An antibody Fv against a bacterial cold-shock protein

Target sequence: MMTGTVKFWNADKGYGFLVGDNGIDYFCHVKGLNGYSQGFKELEKEQKVEFKIEIQSDGRNRAVDVLVTG

Starting Fv: VH: QVQLVQSGGGVVQPRRSLRLSCAASGFTFSDAFMHWVRQAPGKGLEWVAVILDDPSQKYYADSVKGRFTVSRDNSKNTLYLQMNSLRAEDTSVYYCARDSFLDDDDDDDGGYLYTWGQGTLVTVSS VL: QPVLTQPPSASGSPGQRVTISCSGSSSYIGNIVVNWYQQLPGTAPKLLIYSNNKRPSGVPDRFSGSKSGTSASLAISGLQSEDEAVYYCAAWDGRHFLIAVFGGGTKLTVL

Predicted complex (target, then binder):
Amino acid sequence: MMTGTVKFWNADKGYGFLVGDNGIDYFCHVKGLNGYSQGFKELEKEQKVEFKIEIQSDGRNRAVDVLVTG
Amino acid sequence: QVQLVQSGGGVVQPRRSLRLSCAASGFTFSDAFMHWVRQAPGKGLEWVAVILDDPSQKYYADSVKGRFTVSRDNSKNTLYLQMNSLRAEDTSVYYCARDSFLDDDDDDDGGYLYTWGQGTLVTVSS
Amino acid sequence: QPVLTQPPSASGSPGQRVTISCSGSSSYIGNIVVNWYQQLPGTAPKLLIYSNNKRPSGVPDRFSGSKSGTSASLAISGLQSEDEAVYYCAAWDGRHFLIAVFGGGTKLTVL
């Protein structure tokens, strides 16, 4: 489980970046948000989050199971 | 047919500026992340910059940070590289390349830097 | 930025099999995904292998990629004179997923 902050969110395209407390950027697709199936579809810049890291087939890491904590 | 056609190269003196262009066709340019990669004569490939589909999101190699600016005009399907304060070590062939990261299961299966322009030579010489 | 290390040159005769290695300089190399690009003389790079071992449409199956432990390999079987090119391994930076990292390139000569 990684903690971090929302770097930006593009609601029109359904993605954004999270910066982990380790200083690493992670891609976040809207489908990776916890609660997506219940209608949670947006983040806001500077929100605090917890998430898991999933390695994609192209080797670029994604944030999944993203929870807003503050 | 997916295509990137480059222009804007040439010979320029140190500390001067030059702007490169990369015209895209055959895909939805506004949805693509676009990269610049350069190659000094007789040397290998060096990543230079990326601009996302959101044009405010830009990232640069340390070697060009503060001197180069990547930009795009989605209405013209054109990617740009503004190169300021040019140095001899910037002499290279510059390539633009398409990143299909956001295009899951679309026209392009995400060959990553799949489509490349033909390259544009920039020579910085006194 | 991670360093991808390749031998500067390789050679083989027509019909032979050659391999080109690619290794990382950091402890995260085992988690990276390697792509390979072919650059024929005077041309732009062309994607040859992605996701370690997958071929894009139009790339013959005599080109193959693999990854084992801390290194990746490009193998070319049935070597042909037209395979004379520079081959680059590539990966995305582990700190920033938008930054591409290239190996130094391997110049393949067909004798």

The site lies mostly on the cold-shock protein's strands, where the aromatic Phe8, Tyr15, Phe17 and Phe27 are accompanied by the basic Lys13, Arg60 and Arg62. Binder residues are marked HC (heavy chain) or LC (light chain), and unmarked residues are the target's. Numbering is sequential along each chain. All structures and binding changes here are computed, not measured.

Each round modifies the parent, meaning the best design so far.

Round 1. HC Asp107Tyr replaces a CDR-H3 residue with no steady target contact. The predicted effect is stronger binding, and this becomes the parent. The pose shifts, with the tyrosine packing against Tyr15, Phe27 and His29 and hydrogen-bonding to the Lys13 backbone, while its main chain bonds to Arg62. The ring probably covers an aromatic patch that aspartate could not use.

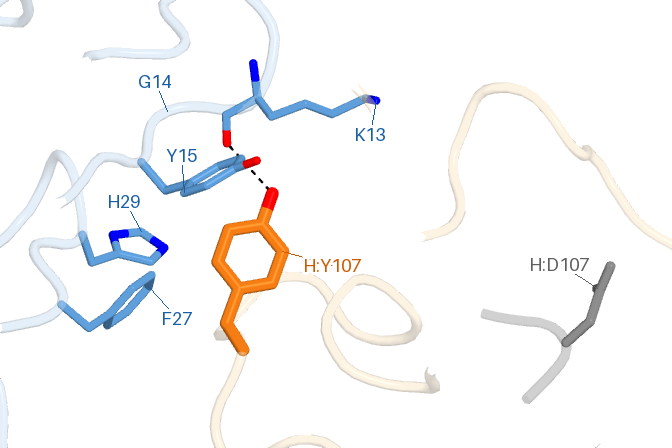
HC Asp107Tyr near Lys13, Tyr15, Phe27 and His29, with the old side chain gray, the new one orange and target residues blue. Dashes in these pictures mark polar contacts in a single prediction; the text goes by what most predictions agree on, which may be fewer bonds.

Round 2. HC Phe33Glu changes a CDR-H1 ring that rests on Tyr15. When it enters the parent, predicted binding declines sharply. No reliable pose emerges, but trading aromatic packing for a partly buried charge is a plausible cause.

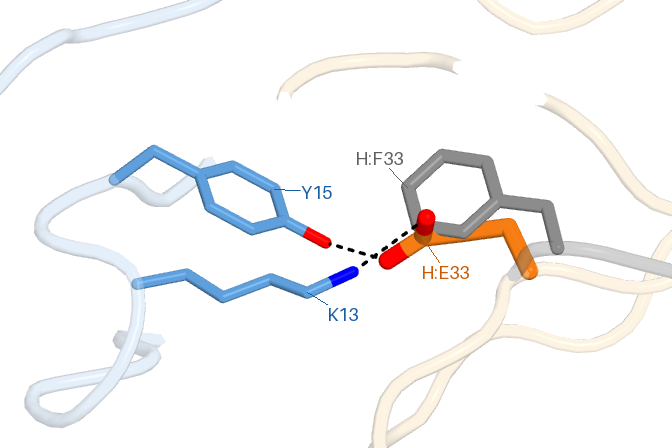
HC Phe33Glu beside Lys13 and Tyr15.

Round 3. HC Phe33Tyr, HC Asp53Glu, HC Asp105Ile and LC Val33Ala come together. The old residues respectively pack on Tyr15, bond to Asn10, Tyr15 and Lys13, make a main-chain bond to His29, and touch Asp58. The set is a large predicted setback. HC Tyr33 gains a hydrogen bond to Tyr15 and LC Ala33 a backbone bond to Asp58, but HC Glu53 loses the Lys13 salt bridge and HC Ile105 the His29 bond. Those losses may matter, though no change is isolated.

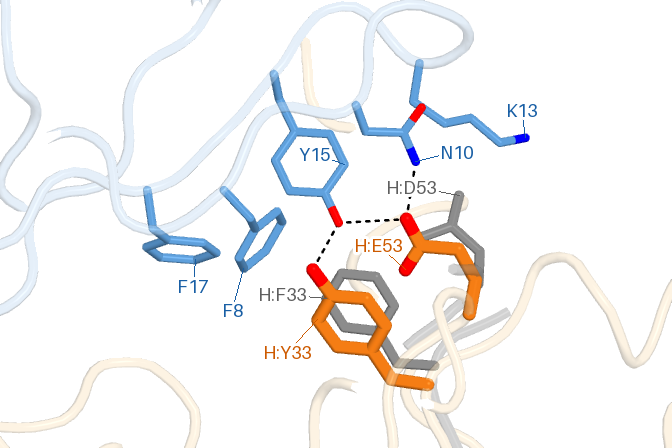
HC Asp53Glu and HC Phe33Tyr near Asn10, Lys13 and Tyr15.

Round 4. HC Asp31Glu, HC Tyr59Arg, HC Tyr107Phe and LC Arg95Lys alter contacts with Lys13, Lys7, the Tyr15 patch and Ile24/Asp25, respectively. The variant is predicted to bind much worse. HC Glu31 keeps its salt bridge, but HC Asp53 loses its own. HC Arg59 pairs with Asp25 while approaching the like-charged Lys7, HC Phe107 still packs but cannot hydrogen-bond to Lys13, and LC Lys95 loses the Asp25 backbone bond. Any of these could contribute.

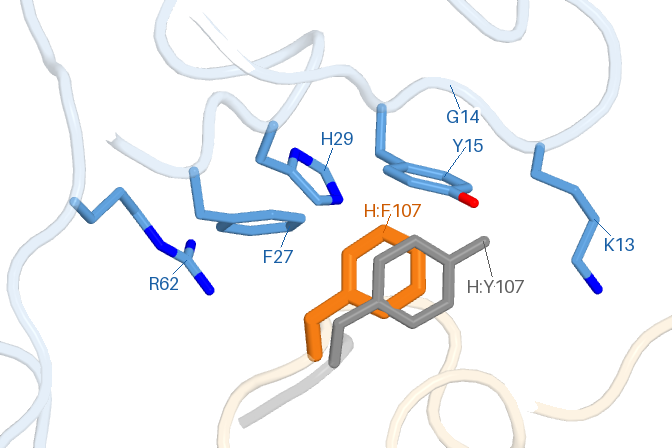
HC Tyr107Phe among Lys13, Tyr15, Phe27, His29 and Arg62.

Round 5. The changes are LC Asn31Tyr, LC Val33Ala, LC His96Arg and LC Phe97Ile. The first site has no steady contact, while the others touch Asp58, graze Asp25 and pack on Phe17. Binding is expected to strengthen, and all four pass into the new parent. LC Ala33 adds Arg60 to its contacts and LC Ile97 adds Phe8, while LC Tyr31 and LC Arg96 only brush the target. The smaller side chains may fit better, but the credit cannot be divided.

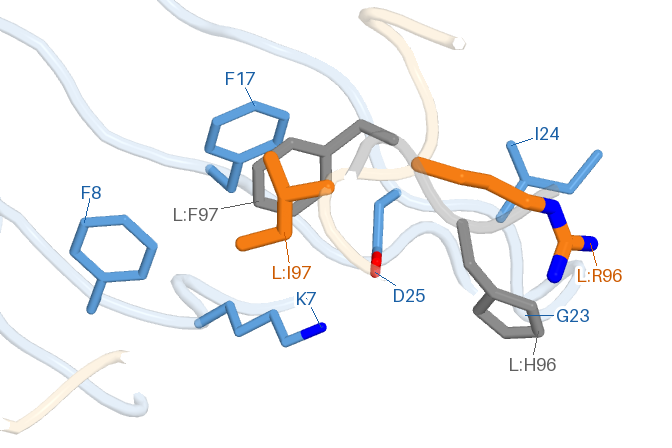
LC Phe97Ile and LC His96Arg near Phe8, Phe17 and Asp25.

Round 6. LC Ile32Phe changes a CDR-L1 residue that skims Asp58, Gly59 and Arg60. With it, modelled binding falls steeply. A backbone bond to Gly59 appears, but the framework residue LC Lys67 loses its bond to the Asp58 backbone. The ring may disturb the fit around this turn.

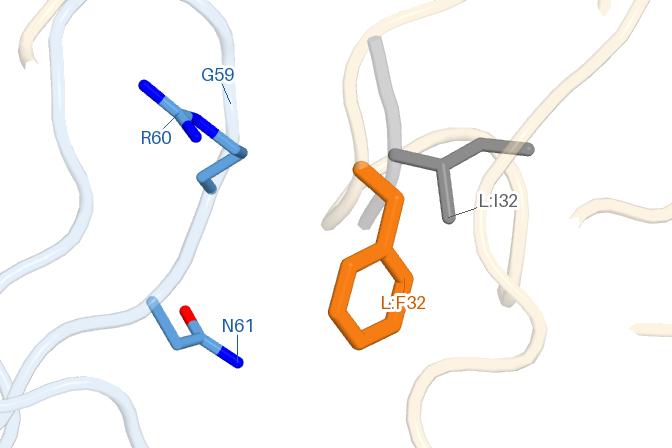
LC Ile32Phe beside Gly59, Arg60 and Asn61.

Round 7. LC Gly94Pro alters a CDR-L3 position with no steady contact. It is a predicted setback. Proline only grazes Ile24, and LC Ala33 loses its packing on Asp58. The loop may need glycine's conformational freedom.

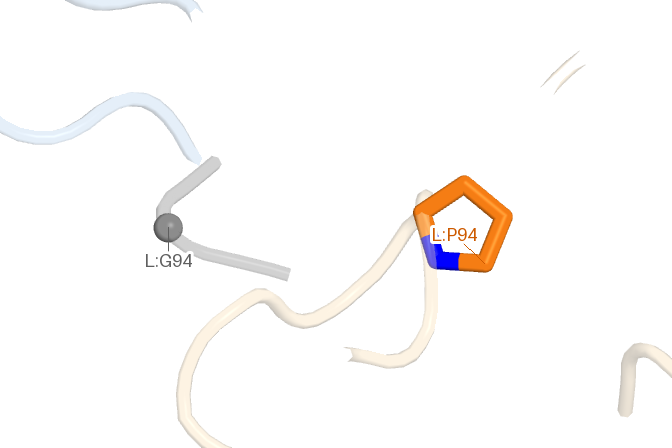
LC Gly94Pro, with no target residue close enough to draw.

Round 8. HC Gln57Arg changes a CDR-H2 residue lying against Phe8. The variant is predicted to bind far worse. Its pose is too uncertain to interpret, so repulsion from nearby Lys7 is only a guess.

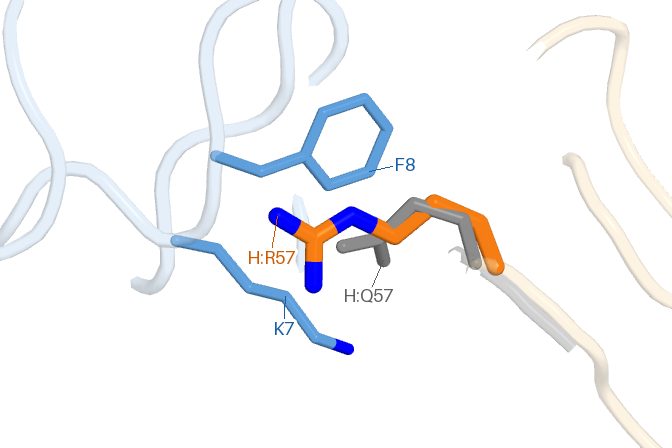
HC Gln57Arg near Lys7 and Phe8.

Round 9. HC Tyr107Asp, LC Ala33Val and LC Ile97Phe restore starting residues, accompanied by LC Gly94Ser. The glycine has no steady contact, while the others meet the Tyr15 patch, Asp58/Arg60 and Phe8/Phe17. The predicted effect is much weaker binding. The pose shifts, HC Asp107 disengages, and its neighbours lose main-chain bonds to His29, Arg60 and Arg62. New contacts, including LC Phe97 with Phe27 and LC Ser94 with Asn61, do not compensate. Given round 1, losing the tyrosine probably contributes.

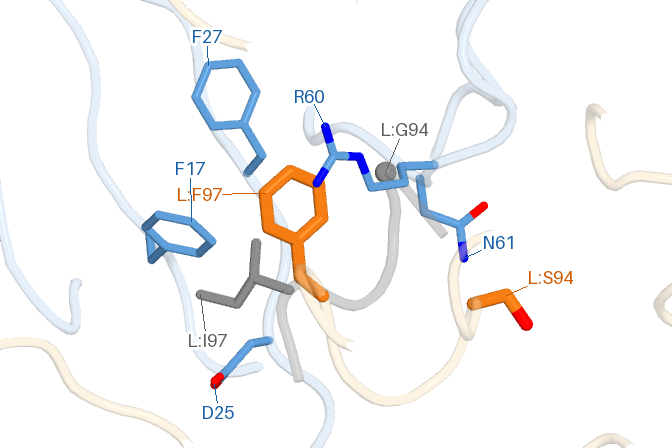
LC Ile97Phe and LC Gly94Ser near Phe17, Phe27, Arg60 and Asn61.

Round 10. LC Leu98Tyr replaces a CDR-L3 residue with no steady contact in the parent. Once it is introduced, computed binding drops sharply. Yet the tyrosine hydrogen-bonds to Lys7 and Asp25 and packs on Phe17, so the contacts do not explain the result.

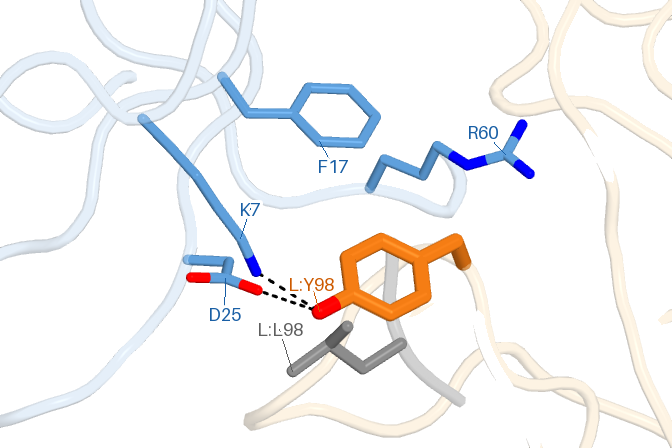
LC Leu98Tyr near Lys7, Phe17 and Asp25.

Round 11. HC Leu102Phe, HC Asp108Ser, LC Ala33Trp and LC Ile97Tyr change residues that respectively contact Tyr15, Gln56/Arg60/Arg62, Asp58/Arg60 and Phe8/Phe17. Together they are a major predicted setback. HC Phe102 adds Lys13, and LC Tyr97 bonds to Gln56 and Arg60. However, HC Ser108 gives up the Arg62 salt bridge and its main-chain bonds, LC Trp33 loses Arg60, and hydrogen bonds to His29 and Asp58 disappear. Lost polar anchoring and added bulk are both suspects.

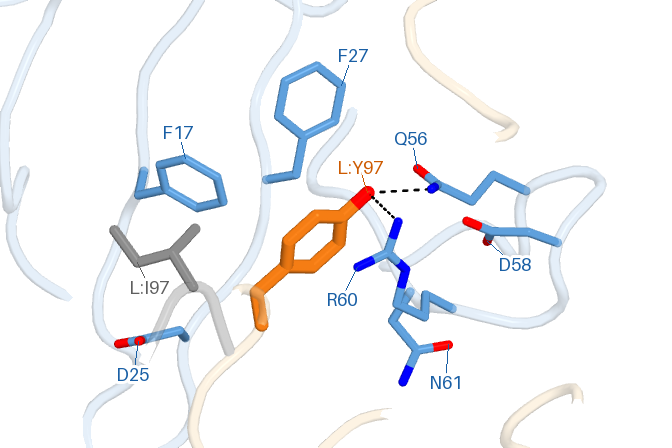
LC Ile97Tyr near Phe17, Phe27, Gln56 and Arg60.

Round 12. HC Tyr59Phe removes the hydroxyl from a CDR-H2 ring that now only brushes Lys7 and Phe8. The variant is predicted to bind about as well, and the parent stays. Phenylalanine makes the same glancing contacts, suggesting that the hydroxyl contributes little.

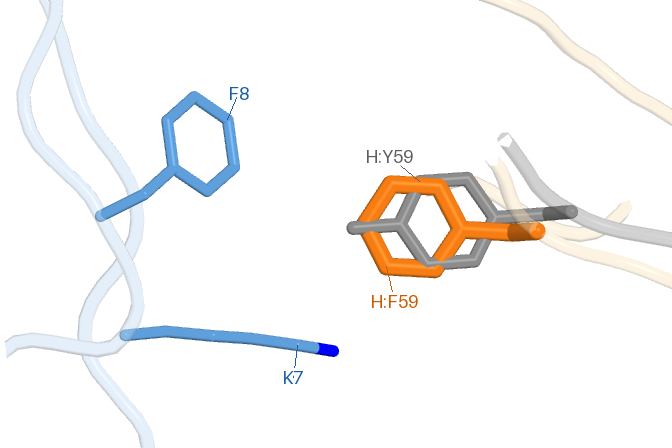
HC Tyr59Phe beside Lys7 and Phe8.

Round 13. LC Asn52Lys changes a CDR-L2 residue that hydrogen-bonds to the Asp58 backbone. Binding is expected to be neither stronger nor weaker, so the parent is kept. Lysine just reaches Ser57, LC Lys67 also releases Asp58, and LC Ile97 picks up Lys7. The Asp58 bonds look dispensable, so their loss is unlikely to explain round 6 by itself.

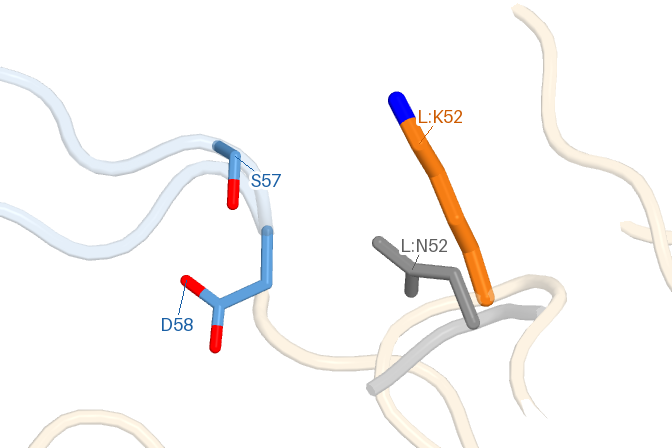
LC Asn52Lys beside Ser57 and Asp58.

Round 14. HC Leu102Asn replaces a CDR-H3 residue packed against Tyr15. With this change, predicted binding declines steeply. Asparagine makes no steady contact, and although HC Asp105 gains a salt bridge to Lys31, the loop loses hydrogen bonds to Lys13, His29 and Arg62. The leucine's packing probably helps seat the whole loop.

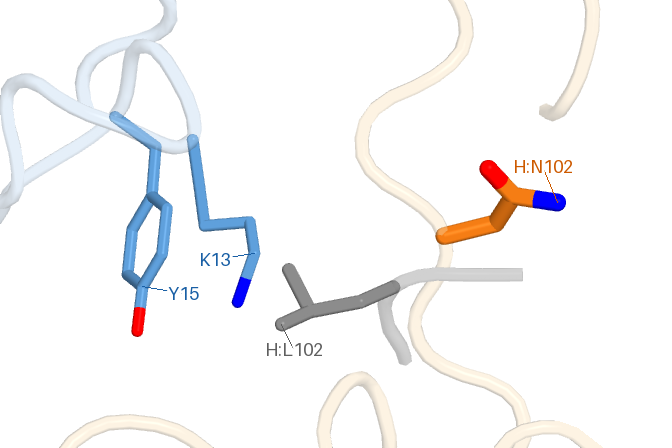
HC Leu102Asn near Lys13 and Tyr15.

Round 15. LC Ser51Tyr enlarges a CDR-L2 residue at the fringe of Asp58 and Arg60. It is a large setback for predicted binding. Tyrosine packs on and hydrogen-bonds to Arg60, but HC Gly110 loses its bond to that arginine and LC Ala33 loses its packing. The ring seems to displace better contacts than it makes.

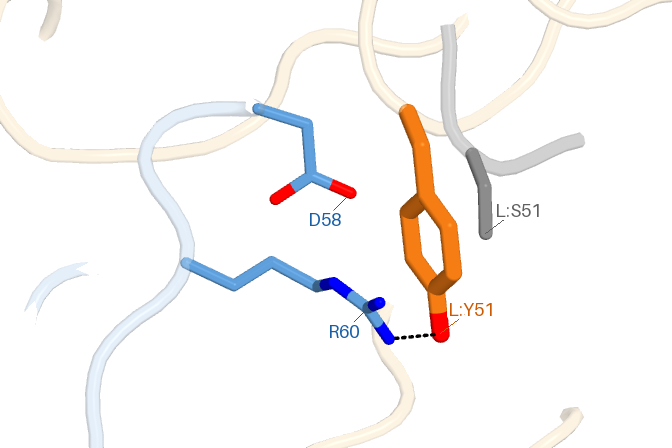
LC Ser51Tyr beside Asp58 and Arg60.

Round 16. HC Asp54Glu, HC Asp106His, LC Arg96Leu and LC Ile97Arg come together. The old residues respectively graze Asn10, bond to Lys31 and Arg62, brush Asp25, and pack on Phe8 and Phe17. The variant is predicted to bind much worse. No trustworthy pose results, leaving the lost Lys31 salt bridge and a charge at the nonpolar LC 97 site as untested explanations.

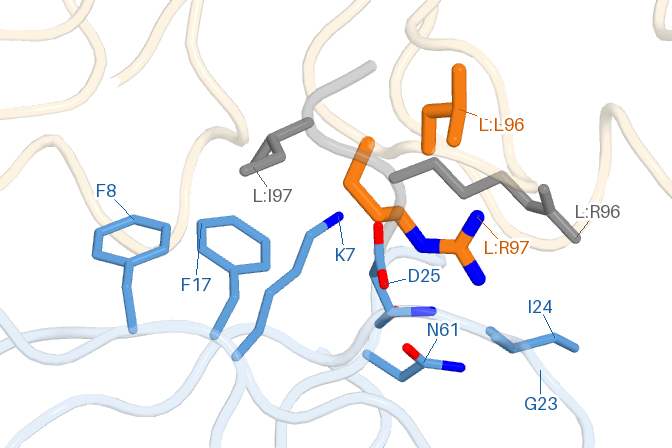
LC Ile97Arg and LC Arg96Leu, laid onto the parent's pose near Phe8, Phe17 and Asp25.

The best design is that of round 5, carrying HC Asp107Tyr with LC Asn31Tyr, LC Val33Ala, LC His96Arg and LC Phe97Ile. It is predicted to bind far better than the start, with moderate confidence in the interface.

Final Fv: VH: QVQLVQSGGGVVQPRRSLRLSCAASGFTFSDAFMHWVRQAPGKGLEWVAVILDDPSQKYYADSVKGRFTVSRDNSKNTLYLQMNSLRAEDTSVYYCARDSFLDDDDYDDGGYLYTWGQGTLVTVSS VL: QPVLTQPPSASGSPGQRVTISCSGSSSYIGYIAVNWYQQLPGTAPKLLIYSNNKRPSGVPDRFSGSKSGTSASLAISGLQSEDEAVYYCAAWDGRRILIAVFGGGTKLTVL

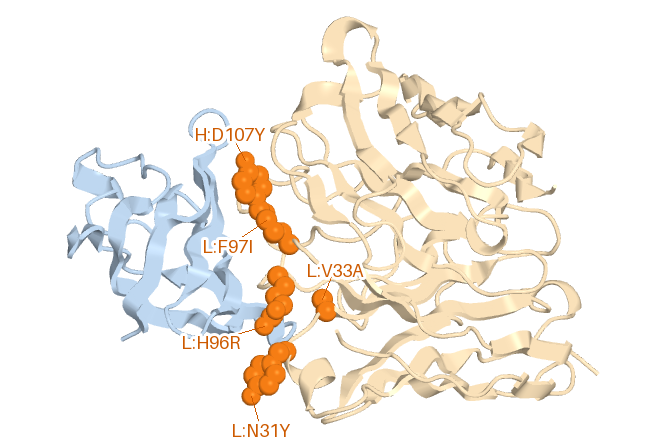
The final complex, with the target pale blue, the binder pale orange and side chains that differ from the start as orange spheres.

The predictions favor covering the target's aromatic face with rings and nonpolar side chains. HC Tyr107, HC Phe33 and HC Leu102 around Tyr15 have the clearest support, with HC Phe101 on Phe27 and LC Ile97 on Phe8 and Phe17 extending the cover. Around them, HC Asp31 and HC Asp53 pair with Lys13, HC Asp106 with Lys31 and HC Asp108 with Arg62, though none of these acids is tested alone.

The predictions also favor keeping glutamine at HC 57 and glycine at LC 94, while HC 59 tolerates phenylalanine and LC 52 lysine. They argue against charged or small polar replacements in the Tyr15 cluster, and against aromatic rings at LC 32, LC 51 and LC 98, even where those rings make new contacts.